# Reshaping a minibinder against a sigma-70 region 4 protein

The starting design is a helical minibinder of 75 residues that lays its first and third helices against the target, an RNA polymerase sigma-70 region 4 domain-containing protein from Bacillaceae. All structures and binding outcomes here are computed, not measured at the bench.

Target sequence: MGAISEKERRLESKYPALDNPAGVRMLLGDYHALKERQYAGDYDAVVILVDLATAIERAGLTDRQREALRLVFEDDLSQVDTADMLGVSKQTVNRLVSVGLAKVARVFESWARQGEGYSLDVNETEGERQNDEIH

Starting design: FAYRVKRKVSRIRRRHGPPTPEVYREVGEAFIDAFRGAPEPRDKERVLIVFEAFIRHEGYYPLFAVLDELREELQ

Structure prediction before any mutation:
């Protein structure tokens, strides 16, 4: 049985579907591990974190959605603690996070439609079957 | 965004086997194209962050001259 290539086991392989909220949640859940790799000079981590930052910037998040995502995923606060910080209910935090994740995923979805997307193993192999590459 | 640039660069790098100065020149041109095609200064800055990470990953430091020129252009 053939071994999966080293490239297919990298960060790109862990996030095959960023065009949906669940994939974005998984990426954000790994945020601190990715930052540690970026600090160590890991090129793959730099690339994905740059795209994450860009997607968040372009997502059209409200200030509250942005703050909720930061508190939950960057600051690692529980939703209860985040609710306390924001002066809202836990249900409101859950909604802010859910809508925020969907907005970020739409940016990744848009990129995927333009052939710039994240389906890491598939895009590197199958998405490049359109061999009319722009150089 | 940055992934598209990485993909194009990886294809150039992979296509030629062991990298030569010519391969790295072609990679530099790909980064210049990405930089100039980026619509906002923040996007251009992000291309340069990726470019620096690539140079350090590859260890081909002559590309820093190109990176520095683009940094000046951004100012």
């Amino acid at each position: 049985m053939g071994a999966i290539s080293e490239k297919e086991r990298r960060l790109e392989s862990k996030y095959p579907a960023l065009d949906n909220p669940a994939g974005v949640r998984m990426l954000l859940g790994d945020y601190h591990a990715l930052k540690e790799r970026q600090y160590a000079g890991d090129y793959d981590a730099v690339v994905i974190l740059v795209d994450l930052a860009t997607a968040i910037e372009r997502a059209g998040l409200t200030d509250r959605q942005r703050e909720a995502l930061r508190l939950v995923f960057e600051d690692d606060l529980s939703q209860v603690d985040t609710a306390d910080m924001l002066g809202v209910s836990k249900q409101t935090v859950n909604r802010l996070v859910s809508v925020g994740l969907a907005k970020v995923a739409r940016v990744f979805e848009s990129w995927a439609r333009q052939g710039e997307g994240y389906s890491l193993d598939v895009n590197e192999t199958e998405g490049e079957r359109q061999n009319d590459e722009i150089h | 965004f940055a992934y598209r640039v990485k993909r194009k660069v990886s294809r150039i790098r992979r296509r030629h086997g062991p990298p030569t100065p010519e391969v790295y020149r072609e990679v530099g041109e790909a980064f210049i194209d990405a930089f100039r095609g980026a619509p906002e200064p923040r996007d251009k800055e992000r291309v340069l962050i990726v470019f620096e990470a690539f140079i350090r990953h590859e260890g081909y430091y002559p590309l820093f001259a190109v990176l520095d020129e683009l940094r000046e252009e951004l100012q």

At the binder's N-terminus, the backbone of Phe1, Ala2 and Tyr3 hydrogen-bonds to target Asp51, while binder Lys6 forms salt bridges with target Glu12 and Asp44. Helix 3 covers a hydrophobic strip formed by target Tyr43, Val46 and Val50. Beside that strip, binder Arg42 and Arg46 pair with target Glu57, and binder Asp43 with target Arg58.

Each trial changes the binder that leads so far, the incumbent.

## Trial 1

The changes are p.Ala2Gly, p.Tyr3Pro and p.Phe31Tyr. Ala2 rests on target Val47 and Val50, Tyr3 lies against target Glu12, Gly117 and Tyr118, and Phe31 in helix 2 grazes target Tyr43.

In predicted binding, this is a step backward from the starting design. The pose shifts, Pro3 meets target Asp51, Trp111 and Glu116, and positions 2 and 3 lose their backbone bonds to target Asp51. Proline has no amide hydrogen and glycine loosens helices, so the pair probably unsettles this anchor.

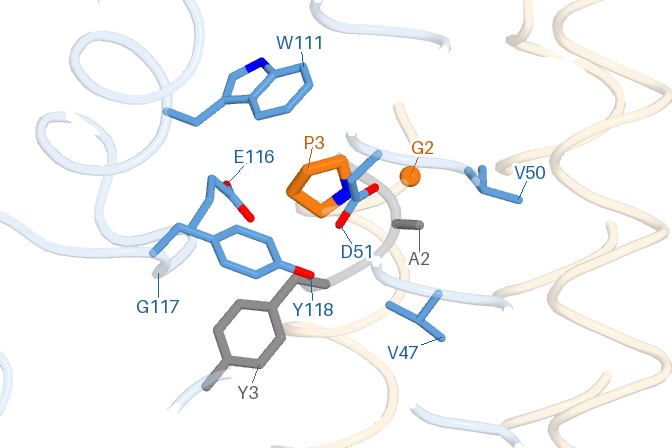
The p.Tyr3Pro and p.Ala2Gly changes near target Asp51, Trp111 and Tyr118, with old side chains gray, new ones orange and target residues blue. Throughout, dashed lines are the polar contacts of just the one model drawn; a bond that most other predictions lack is treated as absent in the text.

## Trial 2

Next come p.Phe1Ile and p.Phe54Val. Phe1 leans on target Trp111 and bonds to target Asp51, while Phe54 in helix 3 contacts target Tyr43.

Against the incumbent, the variant ranks lower for predicted binding. Ile1 touches target Asp51, Trp111 and Glu116 without the hydrogen bond, and Val54 still reaches target Tyr43. The smaller valine may cover that ring less well, but the contacts don't single out either change.

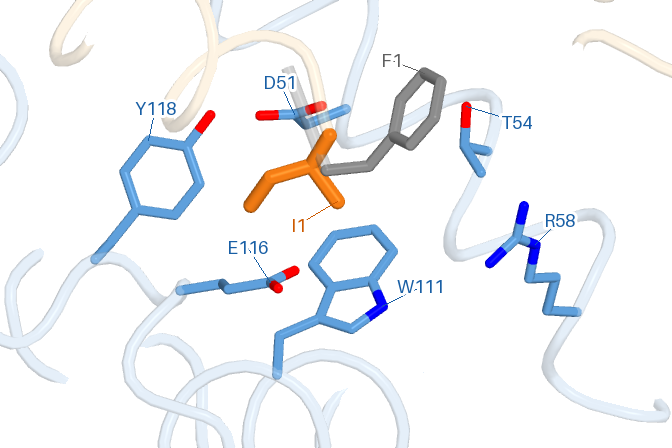
The p.Phe1Ile change beside target Asp51, Trp111 and Glu116.

## Trial 3

This trial pairs p.Ser10Asp with p.Arg46Asn. Ser10 in helix 1 has no lasting partner, whereas Arg46 lies across target Val50, hydrogen-bonds to target Thr54 and pairs with target Glu57.

The changes are predicted to reduce affinity. In a shifted pose, Asn46 keeps the hydrogen bond but loses the salt bridge, and Asp10 approaches the similarly charged target Glu12. Either electrostatic penalty could contribute.

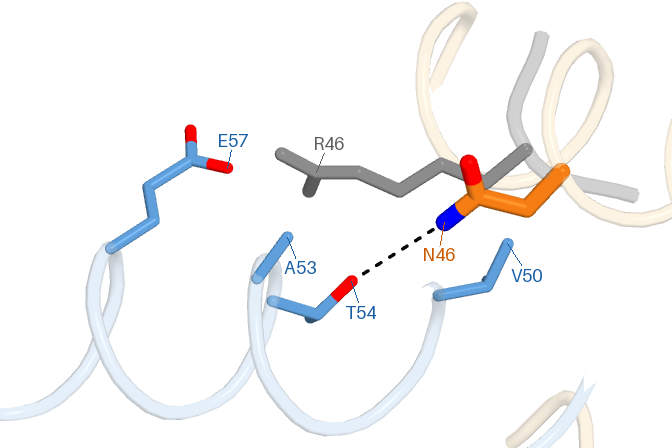
The p.Arg46Asn change opposite target Val50, Thr54 and Glu57.

## Trial 4

Here p.Ser10Asp comes with p.His57Gln and p.Glu58Tyr. Of the old residues, only His57 in helix 3 makes steady contact, against target Tyr43.

This set outperforms the incumbent in predicted binding, and all three changes carry forward. The pose shifts, Gln57 and Tyr58 both press against target Tyr43, and Gln57 hydrogen-bonds to its backbone. Asp10 only brushes it. Fuller enclosure of that tyrosine is a plausible reason, though no change is tested alone.

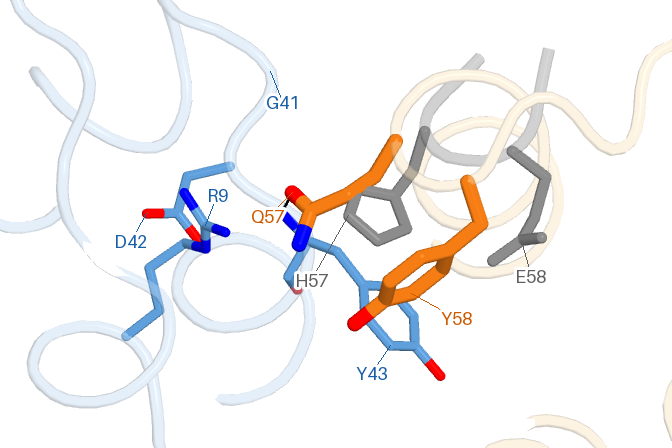
The p.His57Gln and p.Glu58Tyr changes around target Gly41, Asp42 and Tyr43.

## Trial 5

The changes are p.Lys6Phe and p.Asp43Trp. Lys6 now sits among target Leu11, Tyr43 and Val47 and pairs with target Asp44. Binder Asp43 pairs with target Arg58.

With both introduced, predicted affinity is severely compromised. Phe6 stays against target Tyr43, Asp44 and Val47, and Trp43 rests on target Thr54 and Arg58, but both salt bridges are gone. Covering charged groups without giving them a polar partner is probably costly.

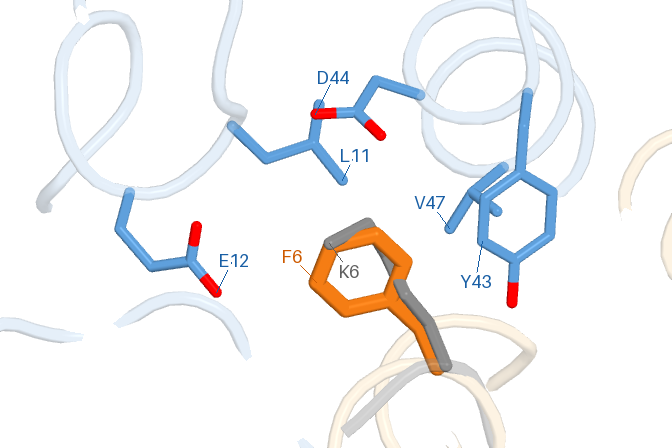
The p.Lys6Phe change among target Tyr43, Asp44 and Val47.

## Trial 6

Now p.Phe1Pro joins p.Arg14Glu. Phe1 touches target Trp111 and makes backbone bonds to target Asp51 and Glu116. Arg14, farther along helix 1, skims target Arg10.

The calculations indicate that the pair favors complex formation, so both changes carry forward. Pro1 gives up those hydrogen bonds but nestles against target Trp111 and Glu116, and binder Arg4 gains a salt bridge to that glutamate. Proline often suits the start of a helix, and Glu14, though scarcely in contact, may complement the charge of target Arg10. Either could help.

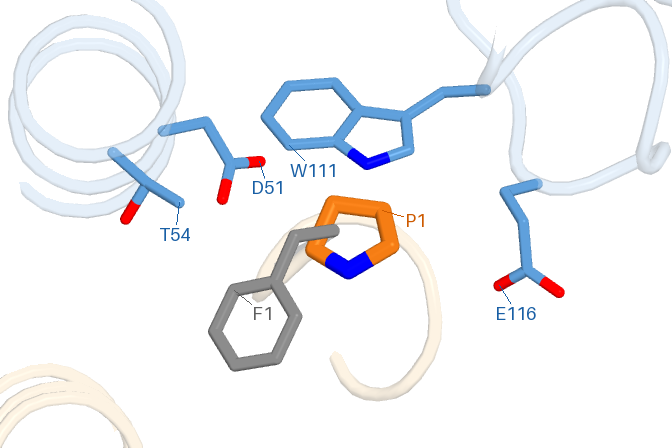
The p.Phe1Pro change beside target Asp51, Trp111 and Glu116.

## Trial 7

Both p.Arg46Ala and p.Val50Glu fall in helix 3. Arg46 spans target Val50, Ala53, Thr54 and Glu57, and the binder's own Val50 meets target Val47 and Val50.

For predicted binding, this is a step back from the incumbent. Ala46 hardly reaches the target, while Glu50 hydrogen-bonds to target Tyr43 and lies on target Val47. The new bond presumably cannot repay the lost arginine contacts and a carboxylate set against a hydrophobic surface.

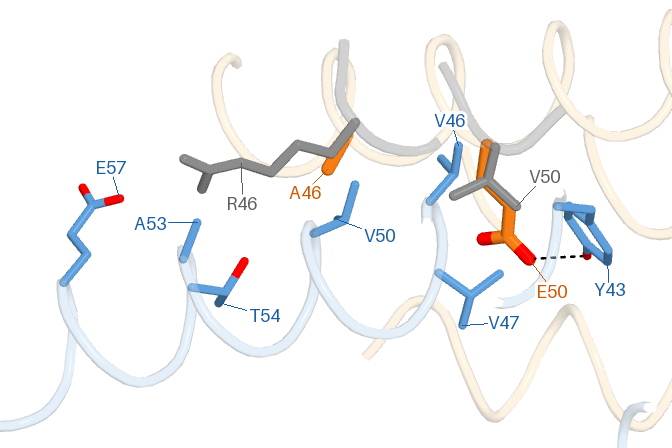
The p.Val50Glu and p.Arg46Ala changes facing target Tyr43, Val47, Val50 and Glu57.

## Trial 8

This trial combines p.Arg13Glu, p.Glu14Leu and p.Asp43Thr. Arg13 has no steady contact, Glu14 grazes target Arg10, and Asp43 pairs with target Arg58.

The variant ranks below the incumbent for computed binding. Neither Glu13 nor Leu14 engages the target, and Thr43 only brushes target Arg58. The missing salt bridge is the most visible explanation, although binder Arg7 gains one with target Glu8 and the helix 1 changes could act indirectly.

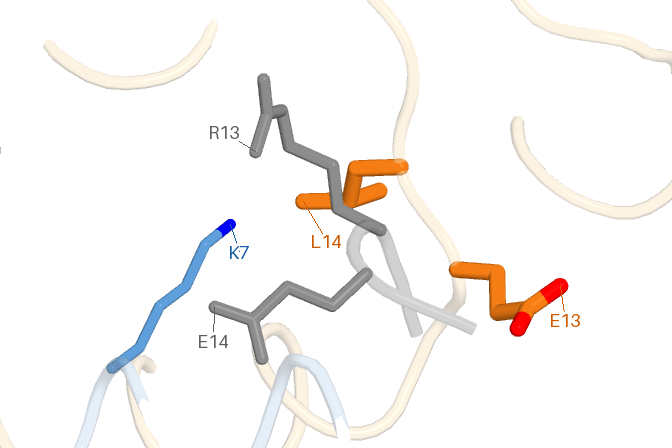
The p.Glu14Leu and p.Arg13Glu changes with target Lys7, the old binder overlaid on the new pose.

## Trial 9

The changes are p.Arg7Asn and p.Arg46Trp. Arg7 hydrogen-bonds to the backbone of target Gly115, and Arg46 holds target Thr54 and Glu57.

Together they are predicted to reduce affinity sharply. Asn7 loses touch with the target, and Trp46 retains only a contact with target Val50. Arginine's long reach and charged, hydrogen-bonding tip seem to matter at one or both sites.

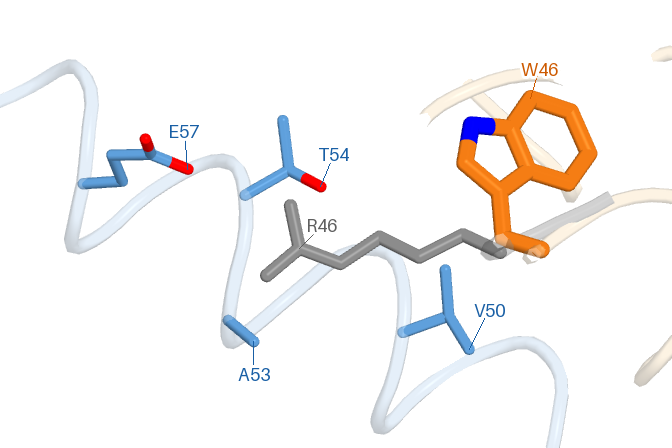
The p.Arg46Trp change opposite target Val50, Thr54 and Glu57.

## Trial 10

Here p.Lys6Tyr accompanies the reversion p.Glu14Arg. In the incumbent, Lys6 bridges target Glu12 and Asp44 while lying on target Tyr43 and Val47. Glu14 just reaches target Arg10.

The pair roughly matches the incumbent in predicted binding and is not kept. Tyr6 fits among target Leu11, Tyr43 and Val47 and hydrogen-bonds to target Asp44, while Arg14 skims target Glu8. Set beside the earlier phenylalanine, this suggests that position 6 needs a polar group for that aspartate more than a positive charge.

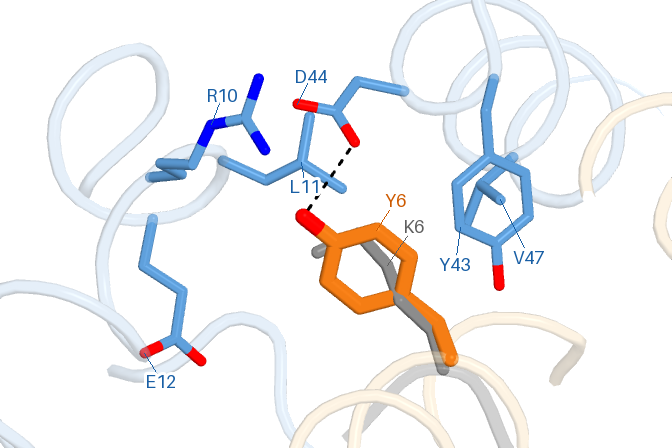
The p.Lys6Tyr change among target Leu11, Tyr43, Asp44 and Val47.

## Trial 11

Next are p.Pro1Met, p.Ala2Leu and p.Pro18Arg. Pro1 rests on target Trp111 and Glu116, Ala2 bonds through its backbone to target Asp51, and Pro18 sits in a loop without steady contact.

With these in place, expected affinity is compromised. Yet Met1 extends to target Gly117 and Tyr118, Leu2 adds target Val50, and Arg18 stays free. The contacts don't explain the result, though removing the prolines may make the backbone more flexible.

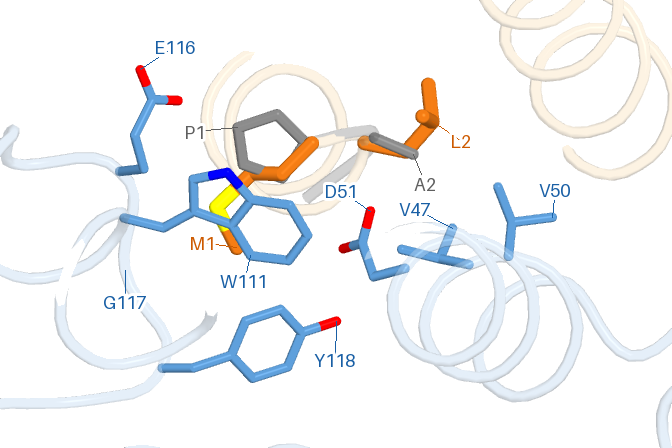
The p.Pro1Met and p.Ala2Leu changes near target Val50, Asp51, Trp111 and Tyr118.

## Trial 12

This trial makes p.Asp10Asn and p.Ile49Leu. Asp10 now hydrogen-bonds to target Tyr43, close to the negative charge of target Asp44. Ile49 grazes target Val46 and Val50.

The calculations find the pair about neutral toward complex formation, and the incumbent stays. Asn10 has no steady partner, and Leu49 remains peripheral. Losing a hydrogen bond and relieving a repulsion may roughly cancel.

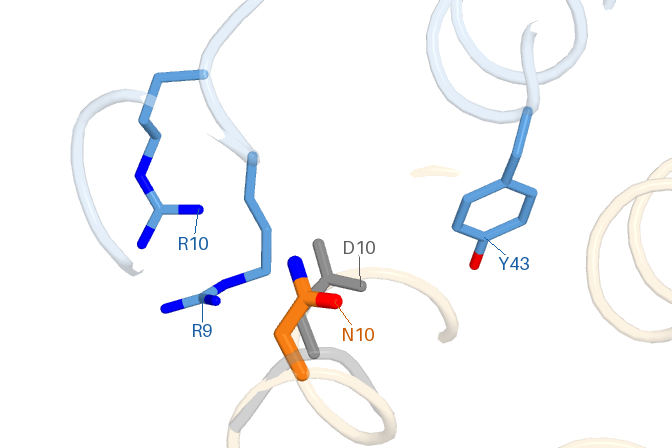
The p.Asp10Asn change with target Arg9, Arg10 and Tyr43.

## Trial 13

The changes are p.Tyr3Arg, p.Asp43Trp and p.Gln57Ser. Tyr3 lies against target Glu12, Gly117 and Tyr118, Asp43 pairs with target Arg58, and Gln57 holds target Tyr43.

In modelled binding, the set is a step backward. Arg3 keeps the tyrosine's contacts and adds a salt bridge to target Glu12. However, Trp43 forfeits the bridge to target Arg58, and Ser57 leaves target Tyr43 for the backbone of target Gly41. Those losses probably outweigh the gain.

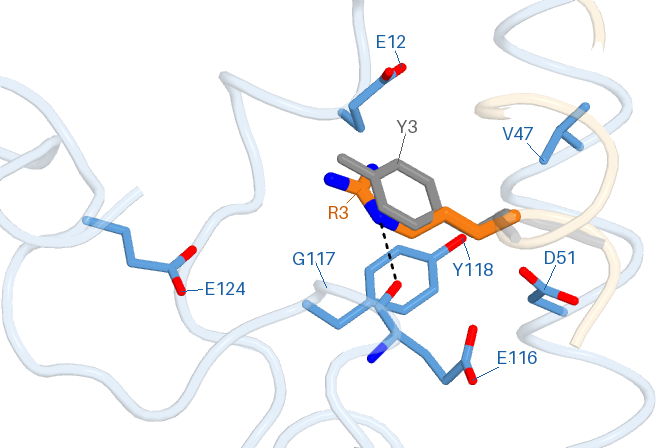
The p.Tyr3Arg change beside target Glu12, Gly117 and Tyr118.

## Trial 14

Now p.Lys6Val, p.Arg7Asn and p.Val50Tyr come together. Lys6 pairs with target Glu12 and Asp44, Arg7 bonds to target Gly115, and binder Val50 sits on target Val47 and Val50.

The variant ranks far below the incumbent for predicted binding. Val6 and Asn7 drop their predecessors' polar bonds. Tyr50 hydrogen-bonds to target Asp51, which loses its bonds to binder Ala2 and Tyr3. The bulky tyrosine may compete with the N-terminal anchor, compounding the other losses.

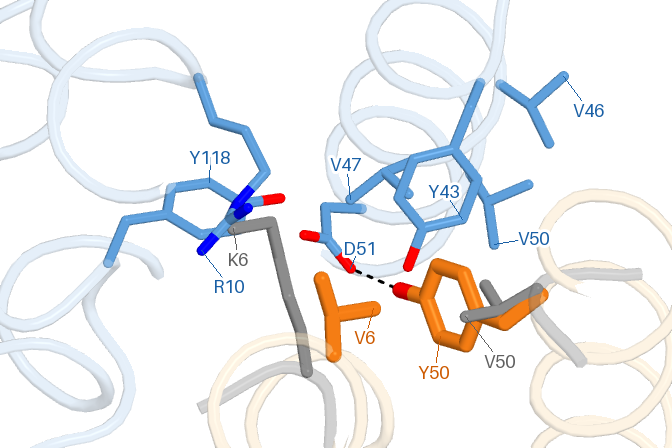
The p.Lys6Val and p.Val50Tyr changes over target Tyr43, Val47, Val50 and Asp51.

## Trial 15

Helix 1 receives p.Ala2Gly, p.Tyr3Met and p.Lys6Val. Ala2 and Tyr3 bond to target Asp51, Tyr3 and Lys6 contact target Glu12, and Lys6 also pairs with target Asp44.

The set is predicted to reduce affinity. The backbone bonds to target Asp51 survive, and Met3 touches target Val47, Gly117 and Tyr118. Val6 keeps only nonpolar contacts, and binder Gln57 loses its hydrogen bond. Abandoning target Glu12 and Asp44 is a likely contributor.

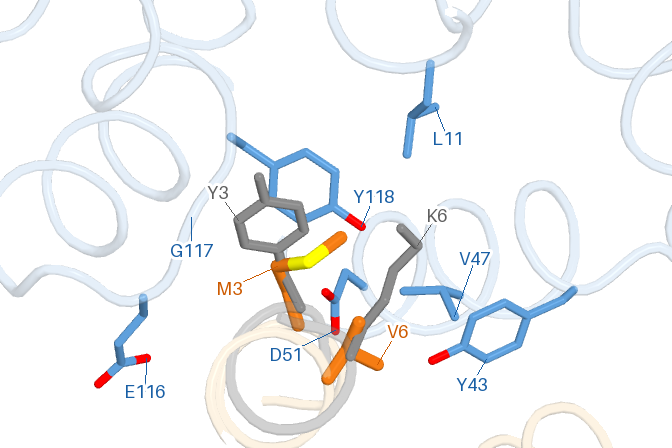
The p.Tyr3Met and p.Lys6Val changes near target Tyr43, Val47 and Tyr118.

## Trial 16

The changes are p.Tyr3His, p.Asp10Phe and p.Val50Leu. Tyr3 lies on target Glu12, Gly117 and Tyr118, Asp10 bonds to target Tyr43, and binder Val50 meets target Val47 and Val50.

This set underperforms the incumbent by a wide predicted margin. His3 stays in place and hydrogen-bonds to target Glu12, Phe10 turns to target Ile4 and Ser5, and Leu50 trades target Val50 for target Tyr43. A poorer central fit is possible, but the contacts don't readily explain so large a drop.

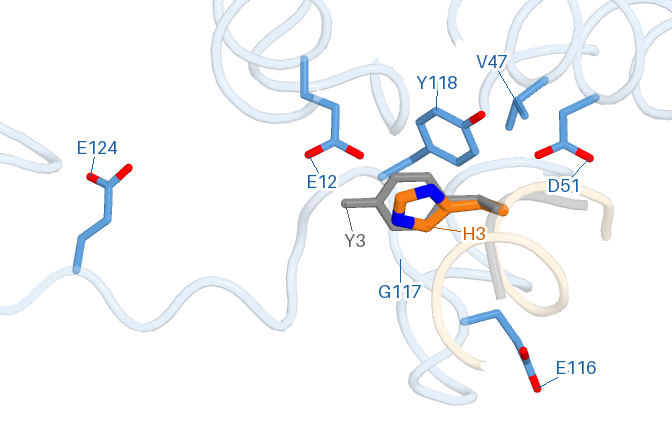
The p.Tyr3His change beside target Glu12, Asp51 and Tyr118.

## The final design

The best design is the one from trial 6, carrying p.Phe1Pro, p.Ser10Asp, p.Arg14Glu, p.His57Gln and p.Glu58Tyr. It is predicted to bind far better than the start, and its interface is modelled with confidence.

Final sequence: PAYRVKRKVDRIRERHGPPTPEVYREVGEAFIDAFRGAPEPRDKERVLIVFEAFIRQYGYYPLFAVLDELREELQ

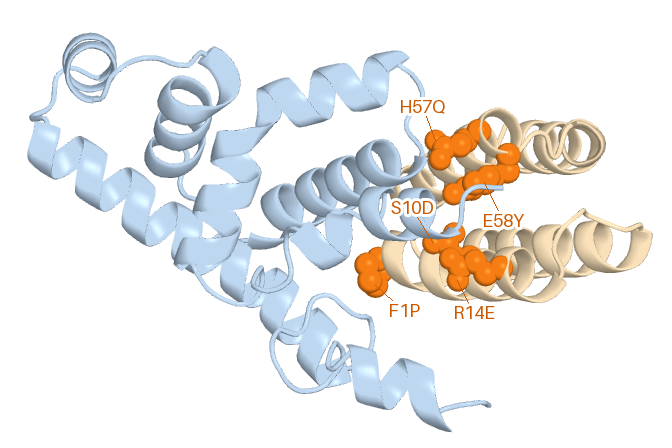
The whole final complex, with the target pale blue, the binder pale orange and side chains that differ from the start as orange spheres.

## What this target wants from a binder

Because the changes came in groups, preferences at single positions are inferences. At the binder's N-terminus, the predictions favor Pro1 against target Trp111, with the backbone of Ala2 and Tyr3 free to bond to target Asp51. Position 6 does best with a long side chain whose polar tip reaches target Asp44, as lysine and tyrosine do. Binder Arg4 and Arg7 hold the target loop at Glu116 and Gly115.

On helix 3, the predictions favor Arg46 for target Thr54 and Glu57, Asp43 for target Arg58, and a compact valine at position 50 on the hydrophobic strip. Binder Phe54, Gln57 and Tyr58 surround target Tyr43 with aromatic packing and a backbone hydrogen bond. Positions 10, 14 and 49 appear to tolerate some substitutions.

The predictions disfavor designs with glycine at 2 or proline at 3, a purely hydrophobic residue at 6, a charged or larger one at 50, or replacements that break the salt bridges at 43 and 46. In these models, extra hydrophobic bulk does not make up for lost polar partners.